The binder studied here, a nanobody, covers a patch of a nuclear transport factor 2 family protein from Bacteroidota. This surface is built from a helix, neighboring strands and the loops around them, and it mixes hydrophobic and charged side chains.

Target sequence: MKKTIFIGLITLFTASIGFSQTKEQNAIKQTIISFSKAADKNDTKALDTYLDDNYRVVMNRLFGSKKVVVLPKSAYLDKIRTKEWGGDTRKVTFENVIVNNTAASAKVIFKGTKATFVSLINMVKDTNGNWKLISDTPMVK

Starting nanobody: EVQLVESGGGVVQPGGSLRLSCVASRIDFAGQPFAWYRQTPGNQRDWLATIMSHGYTKYADSVKGRFTVSRDNAKNTVYLQMNSLRPEDTALYYCRDFFGEYWGQGTLVTVSS

All structures and binding effects described here are computed, and none is an experimental result. Residues are numbered sequentially along each chain, not by an antibody scheme. Every mutation is made in the nanobody and compared with the working design, the best so far. Initially this is the starting nanobody, which the calculation cannot place reliably on the target.

## Trial 1: F98Y, F99Q

What do F98Y and F99Q do in CDR3?

Prediction: Binding is essentially unchanged. Both side chains become more polar, but neither design has a dependable pose, so no contacts can be assigned. The starting sequence stays.

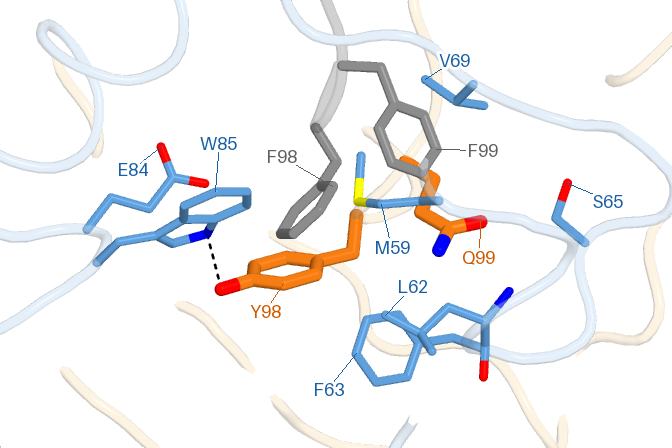
F98Y and F99Q with target M59, F63, V69 and W85, showing old side chains in gray, new ones in orange and target residues in blue. Here and below, any dashes link polar atoms that lie close in one sampled model; the text follows the consensus of the predictions, so the two can differ.

## Trial 2: G31Y, D97Y

How does the nanobody respond to G31Y in CDR1 with D97Y in CDR3?

Prediction: The pair underperforms in silico and is dropped. Large rings replace a flexible glycine and a small acid. Placement remains uncertain, leaving no contacts to explain the decline.

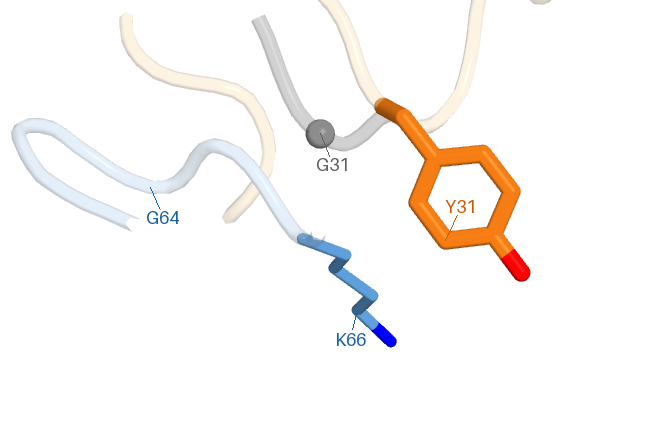
G31Y with target G64 and K66.

## Trial 3: S53N, G100A

What follows from S53N in CDR2 and G100A in CDR3?

Prediction: Computed affinity stays about level. Each mutation adds a little bulk, the pose remains unresolved, and neither is kept.

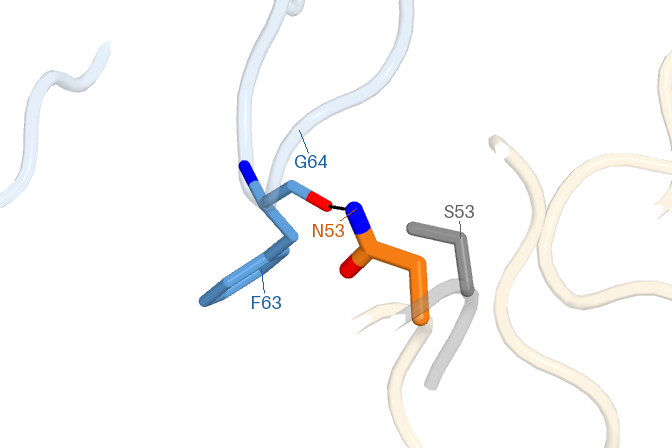
S53N with target F63 and G64.

## Trial 4: T50S, F98L

What is the effect of T50S in CDR2 with F98L in CDR3?

Prediction: The calculation disfavors the pair. One mutation removes a methyl group and the other an aromatic ring. Without a reliable pose the cause is unclear, and both are discarded.

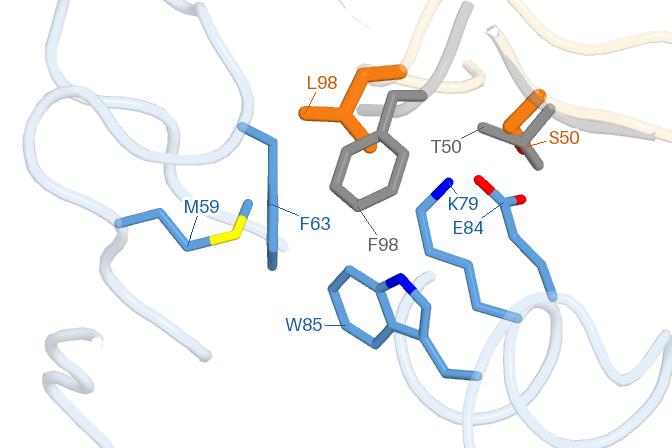
F98L and T50S with target M59, F63, K79, E84 and W85.

## Trial 5: H54L, R96H

How do H54L in CDR2 and R96H in CDR3 fare?

Prediction: Modelled binding is reduced. Position 54 loses its hydrogen-bonding ability and position 96 its dependable positive charge, but there is no trustworthy complex in which to interpret either. The starting sequence remains the working design.

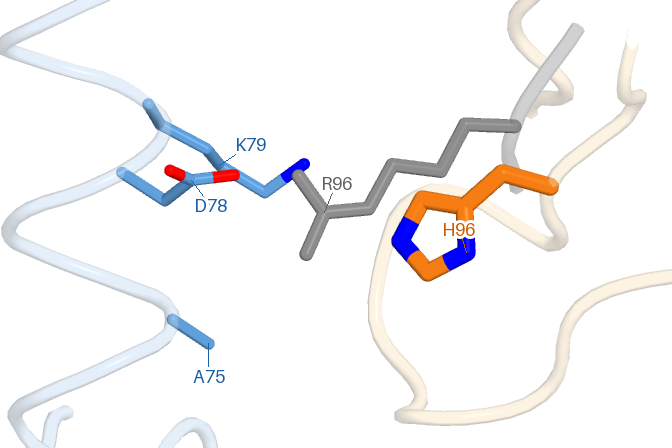
R96H with target A75, D78 and K79.

## Trial 6: M52F, F98W

What happens with M52F in CDR2 and F98W in CDR3?

Prediction: Computed affinity rises, and this becomes the working design. A credible pose appears for the first time. Nanobody F52 rests against target F63, while nanobody W98 lies against target M59, F63, V69 and W85. Broad aromatic faces plausibly suit this hydrophobic patch, though the two mutations' contributions cannot be separated.

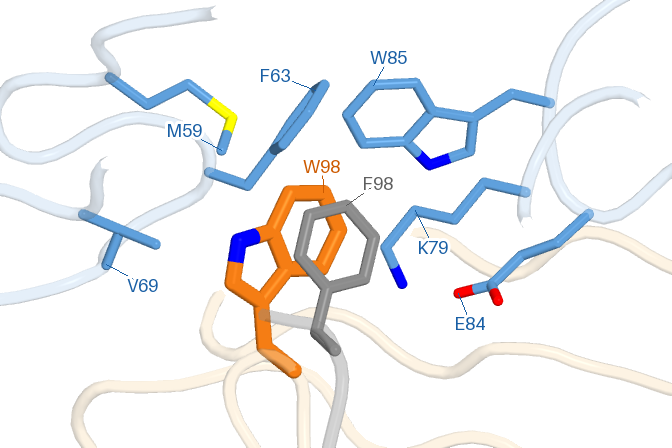
F98W with target M59, F63, V69, K79, E84 and W85.

## Trial 7: S53D, E101I

What comes of S53D in CDR2 together with E101I in CDR3?

Prediction: The pair outperforms in silico and is carried forward. Nanobody S53 only grazes target F63 and G64, and D53 only grazes target S65. Position 101 has no consistent contact before or after.

The pose shifts, however. Nanobody W47 gains a backbone-to-backbone hydrogen bond with target T82, nanobody T50 bonds to target E84, and nanobody H54 bonds to the target's F63 backbone. Nanobody Q44 loses its hydrogen bond to target R81, and nanobody W98 leaves target F63. The gain may come from this reseating more than from either new side chain.

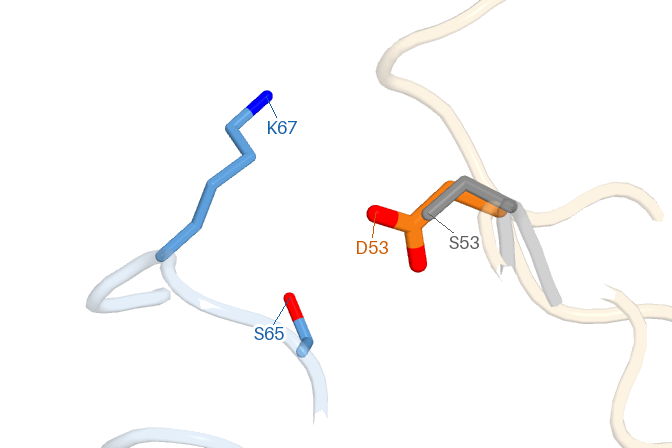
S53D with target S65 and K67, the old binder laid onto the new pose.

## Trial 8: G31S, F99L

Does anything change with G31S in CDR1 and F99L in CDR3?

Prediction: Modelled binding is improved, and both mutations are kept. Nanobody G31 forms a backbone hydrogen bond to target K67, which S31 merely brushes. Nanobody L99 retains the phenylalanine's packing against target V69 and L71 but gives up target M59. Leucine may fit these aliphatic neighbors well, but the contacts alone do not explain the gain.

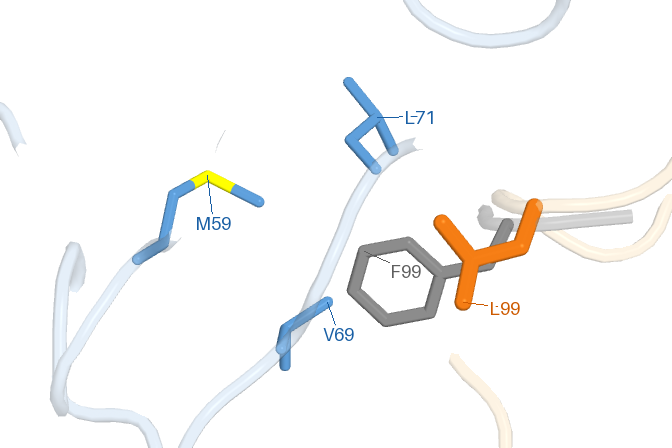
F99L with target M59, V69 and L71.

## Trial 9: Y56P, L99R

What does Y56P in CDR2 do alongside L99R in CDR3?

Prediction: Computed affinity falls, so the pair is dropped. Proline gives up the tyrosine's packing on target F63, and nanobody H54 loses its bond to that residue's backbone. Nanobody R99 still lies against target V69 and L71, but brings a charge to a hydrophobic spot. That charge, or a loop constrained by proline, may outweigh new contacts such as nanobody I101 against target A75.

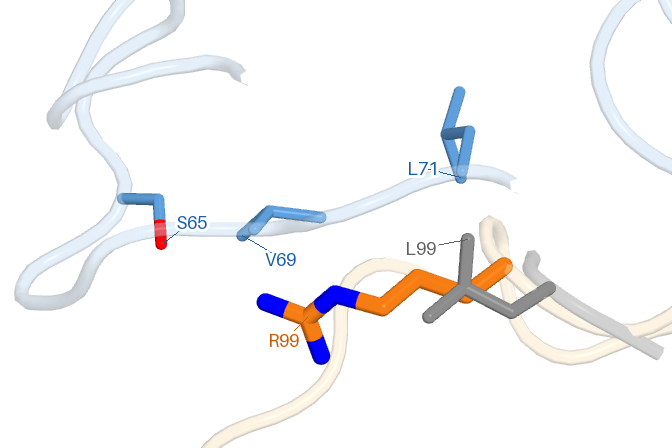
L99R with target S65, V69 and L71.

## Trial 10: Y56W

What is the result of Y56W alone in CDR2?

Prediction: Modelled binding is about the same. Tryptophan packs against target F63 just as tyrosine does, and nanobody W98 also reaches F63. The larger ring brings no evident benefit, and Y56 stays.

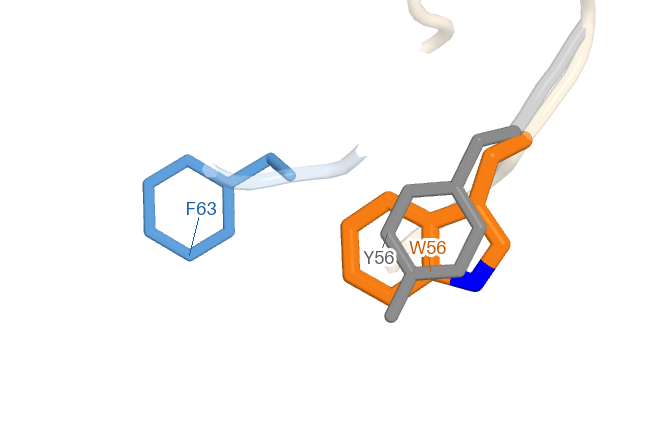
Y56W with target F63.

## Trial 11: Y56A, W98F

Where do Y56A in CDR2 and W98F in CDR3 leave the design?

Prediction: It performs about equally in silico, and the working design stands. Alanine loses contact with target F63. Like W98, nanobody F98 packs against target M59, K79 and W85 and hydrogen-bonds through the backbone to K79. It loses target E84 but adds V69 and L71, while nanobody Y37 picks up a hydrogen bond to E84. Unless the mutations offset each other, the ring at 56 is dispensable and either aromatic serves at 98.

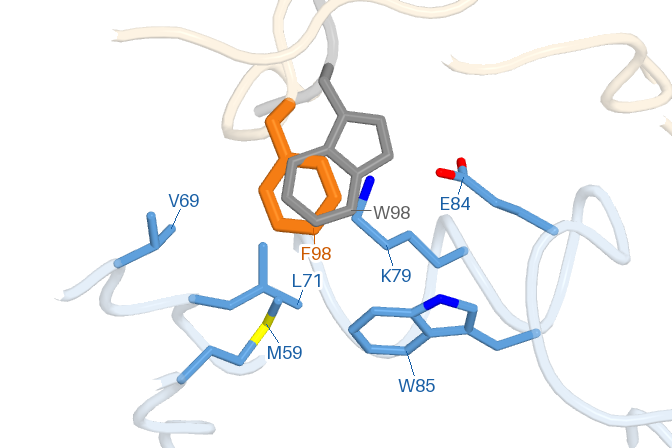
W98F with target M59, V69, L71, K79, E84 and W85.

## Trial 12: R96N

What happens when R96N is made alone in CDR3?

Prediction: Computed affinity falls sharply, and R96 is retained. The arginine forms a salt bridge with target D78, whereas the shorter, neutral asparagine makes no lasting contact. Nanobody W98 also loses packing on target E84, and nanobody L99 on target V69. This single mutation isolates the importance of R96, whose salt bridge probably helps hold CDR3 in place.

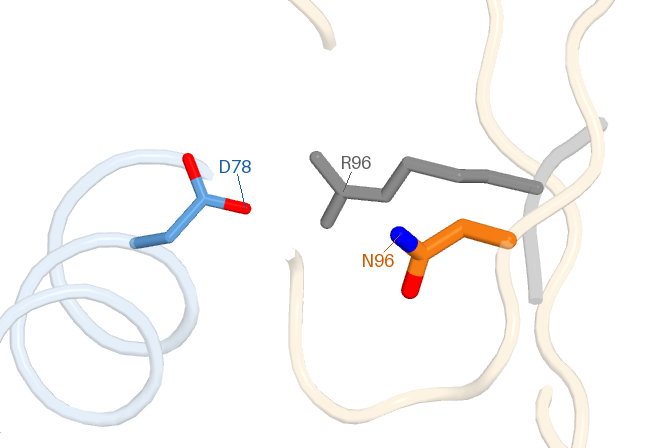
R96N with target D78.

## Trial 13: F52V, K58I

How do F52V and K58I, both in CDR2, affect the design?

Prediction: The calculation strongly disfavors them, and neither is kept. Nanobody F52 packs against target F63, but V52 only skims F63, G64 and S65. Nanobody I58 sits more closely against F63 than the lysine does, yet nanobody H54 loses its backbone partner there, and nanobody W98 its packing on target E84. Losing the ring at 52 is a plausible cause, though the lysine's removal may also matter.

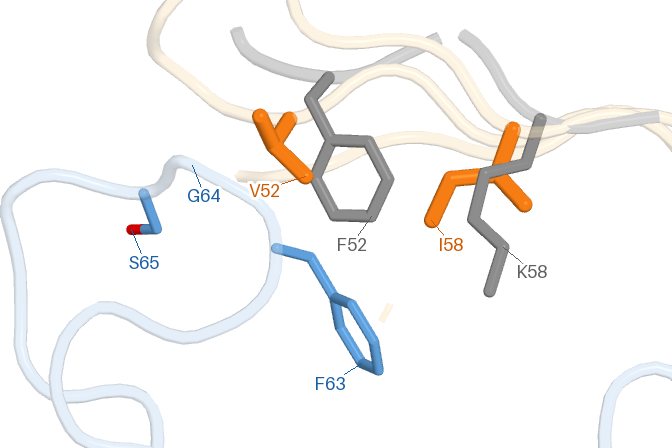
F52V and K58I with target F63, G64 and S65.

## Trial 14: Y56E, R96S

What is the outcome of Y56E in CDR2 with R96S in CDR3?

Prediction: Modelled binding is greatly reduced, and the pair is rejected. The mutations remove a ring that packs on target F63 and the salt bridge to target D78, and no reliable pose remains. Given trial 12, the missing arginine could be explanation enough, so the effect of E56 is unknown.

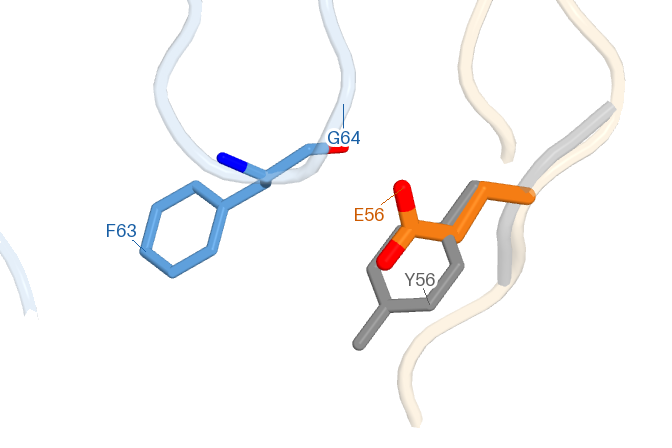
Y56E with target F63 and G64, the variant laid onto the earlier design's pose.

## Trial 15: S31V, R96Y

What about S31V in CDR1 combined with R96Y in CDR3?

Prediction: This variant underperforms badly in silico and is set aside. It cannot be placed with confidence. Nanobody S31 has only marginal contact with target K67 in the working design, so suspicion falls mainly on position 96. Tyrosine is long but cannot supply a positive charge for target D78.

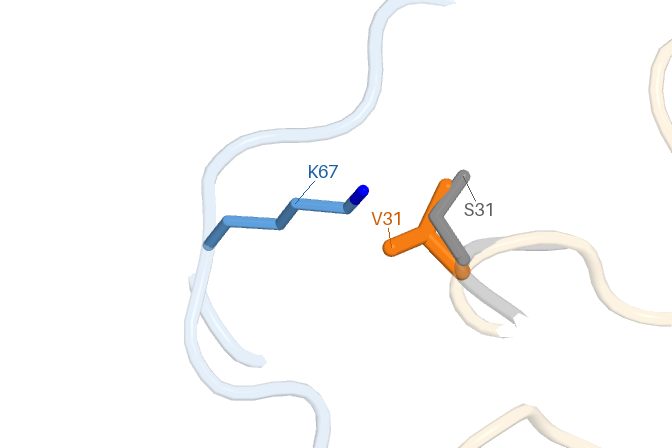
S31V with target K67, the variant laid onto the earlier design's pose.

## Trial 16: H54T

What does H54T do by itself in CDR2?

Prediction: The calculation favors it, and it joins the working design. Histidine hydrogen-bonds to the target backbone at F63 and G64 and packs against G64 and S65. Threonine keeps the F63 bond and the packing while giving up the G64 bond, and nanobody K58 settles against target F63. The compact side chain may fit this loop more closely, making fit more important than the extra bond.

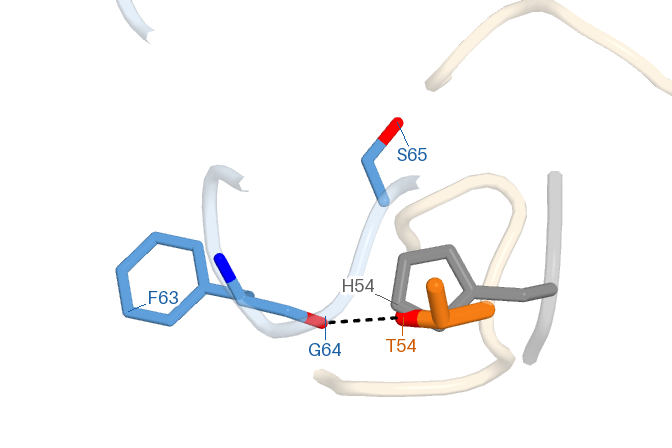
H54T with target F63, G64 and S65.

## Trial 17: D53N, T54N

How does CDR2 respond to D53N and T54N?

Prediction: Computed affinity drops steeply, and both are discarded. In the working design, nanobody D53 now hydrogen-bonds to target S65, which the neutral N53 scarcely reaches. Nanobody N54 retains packing on target G64 but loses S65 and the bond to the F63 backbone. Nanobody Y56 leaves target F63, and framework residue W47 loses its packing on target K83 and hydrogen bond to E84. Together, these modest substitutions seem to unsettle the wider interface.

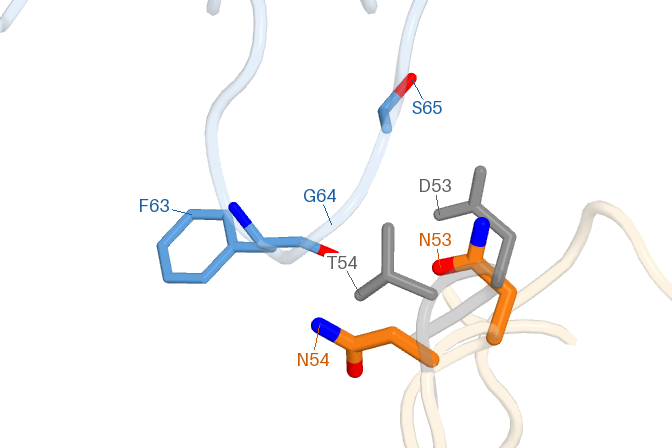
T54N and D53N with target F63, G64 and S65.

## Trial 18: Q32R, K58E

What results from Q32R in CDR1 and K58E in CDR2?

Prediction: Modelled binding is much reduced, so the working design stays. Nanobody Q32 lightly touches target K67, while R32 makes no stable contact, perhaps because like charges repel. Nanobody E58 largely loses the lysine's packing on target F63. Nanobody T54 moves its hydrogen bond from the target's F63 backbone to G64, and nanobody W47 again loses the same K83 and E84 contacts. Either mutation could be responsible.

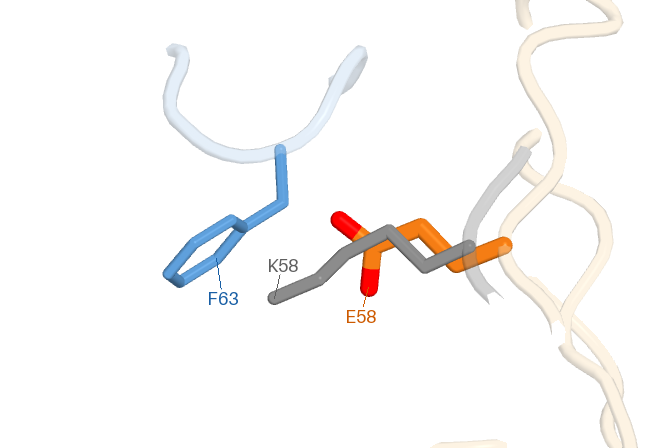
K58E with target F63.

## What this target wants

The best design comes from trial 16 and carries G31S, M52F, S53D, H54T, F98W, F99L and E101I. It far outperforms the start in silico, although confidence in its modelled interface is only moderate.

Final nanobody: EVQLVESGGGVVQPGGSLRLSCVASRIDFASQPFAWYRQTPGNQRDWLATIFDTGYTKYADSVKGRFTVSRDNAKNTVYLQMNSLRPEDTALYYCRDWLGIYWGQGTLVTVSS

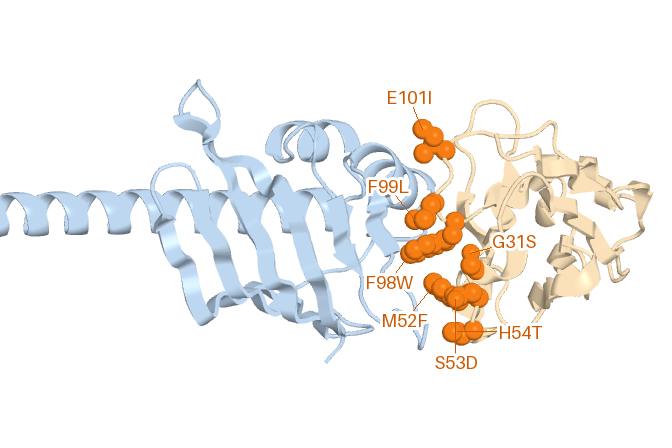
The final complex, with the target in pale blue, the binder in pale orange and side chains that differ from the start as orange spheres.

In CDR3, the predictions favor arginine at 96, paired with target D78. They also favor an aromatic at 98 against target M59, V69, K79 and W85, and leucine at 99 against target V69 and L71. Nanobody I101 extends this packing to target S74 and A75.

In CDR2, the predictions favor phenylalanine at 52 against target L62 and F63, aspartate at 53 bonding to target S65, and threonine at 54 bonding to the target's F63 backbone. Nanobody Y56 and K58 also rest on F63, with 56 apparently the more tolerant position. Further support comes from nanobody W47 along target T82 to E84, and from nanobody S31, T50 and D61, which pair with target K67, E84 and K114 respectively.

Above all, the predictions argue against replacing nanobody R96. They also caution against shrinking F52, putting asparagines at 53 and 54, placing proline at 56, and introducing a positive charge at 32 or 99 or a negative one at 58, though these were tested only in pairs.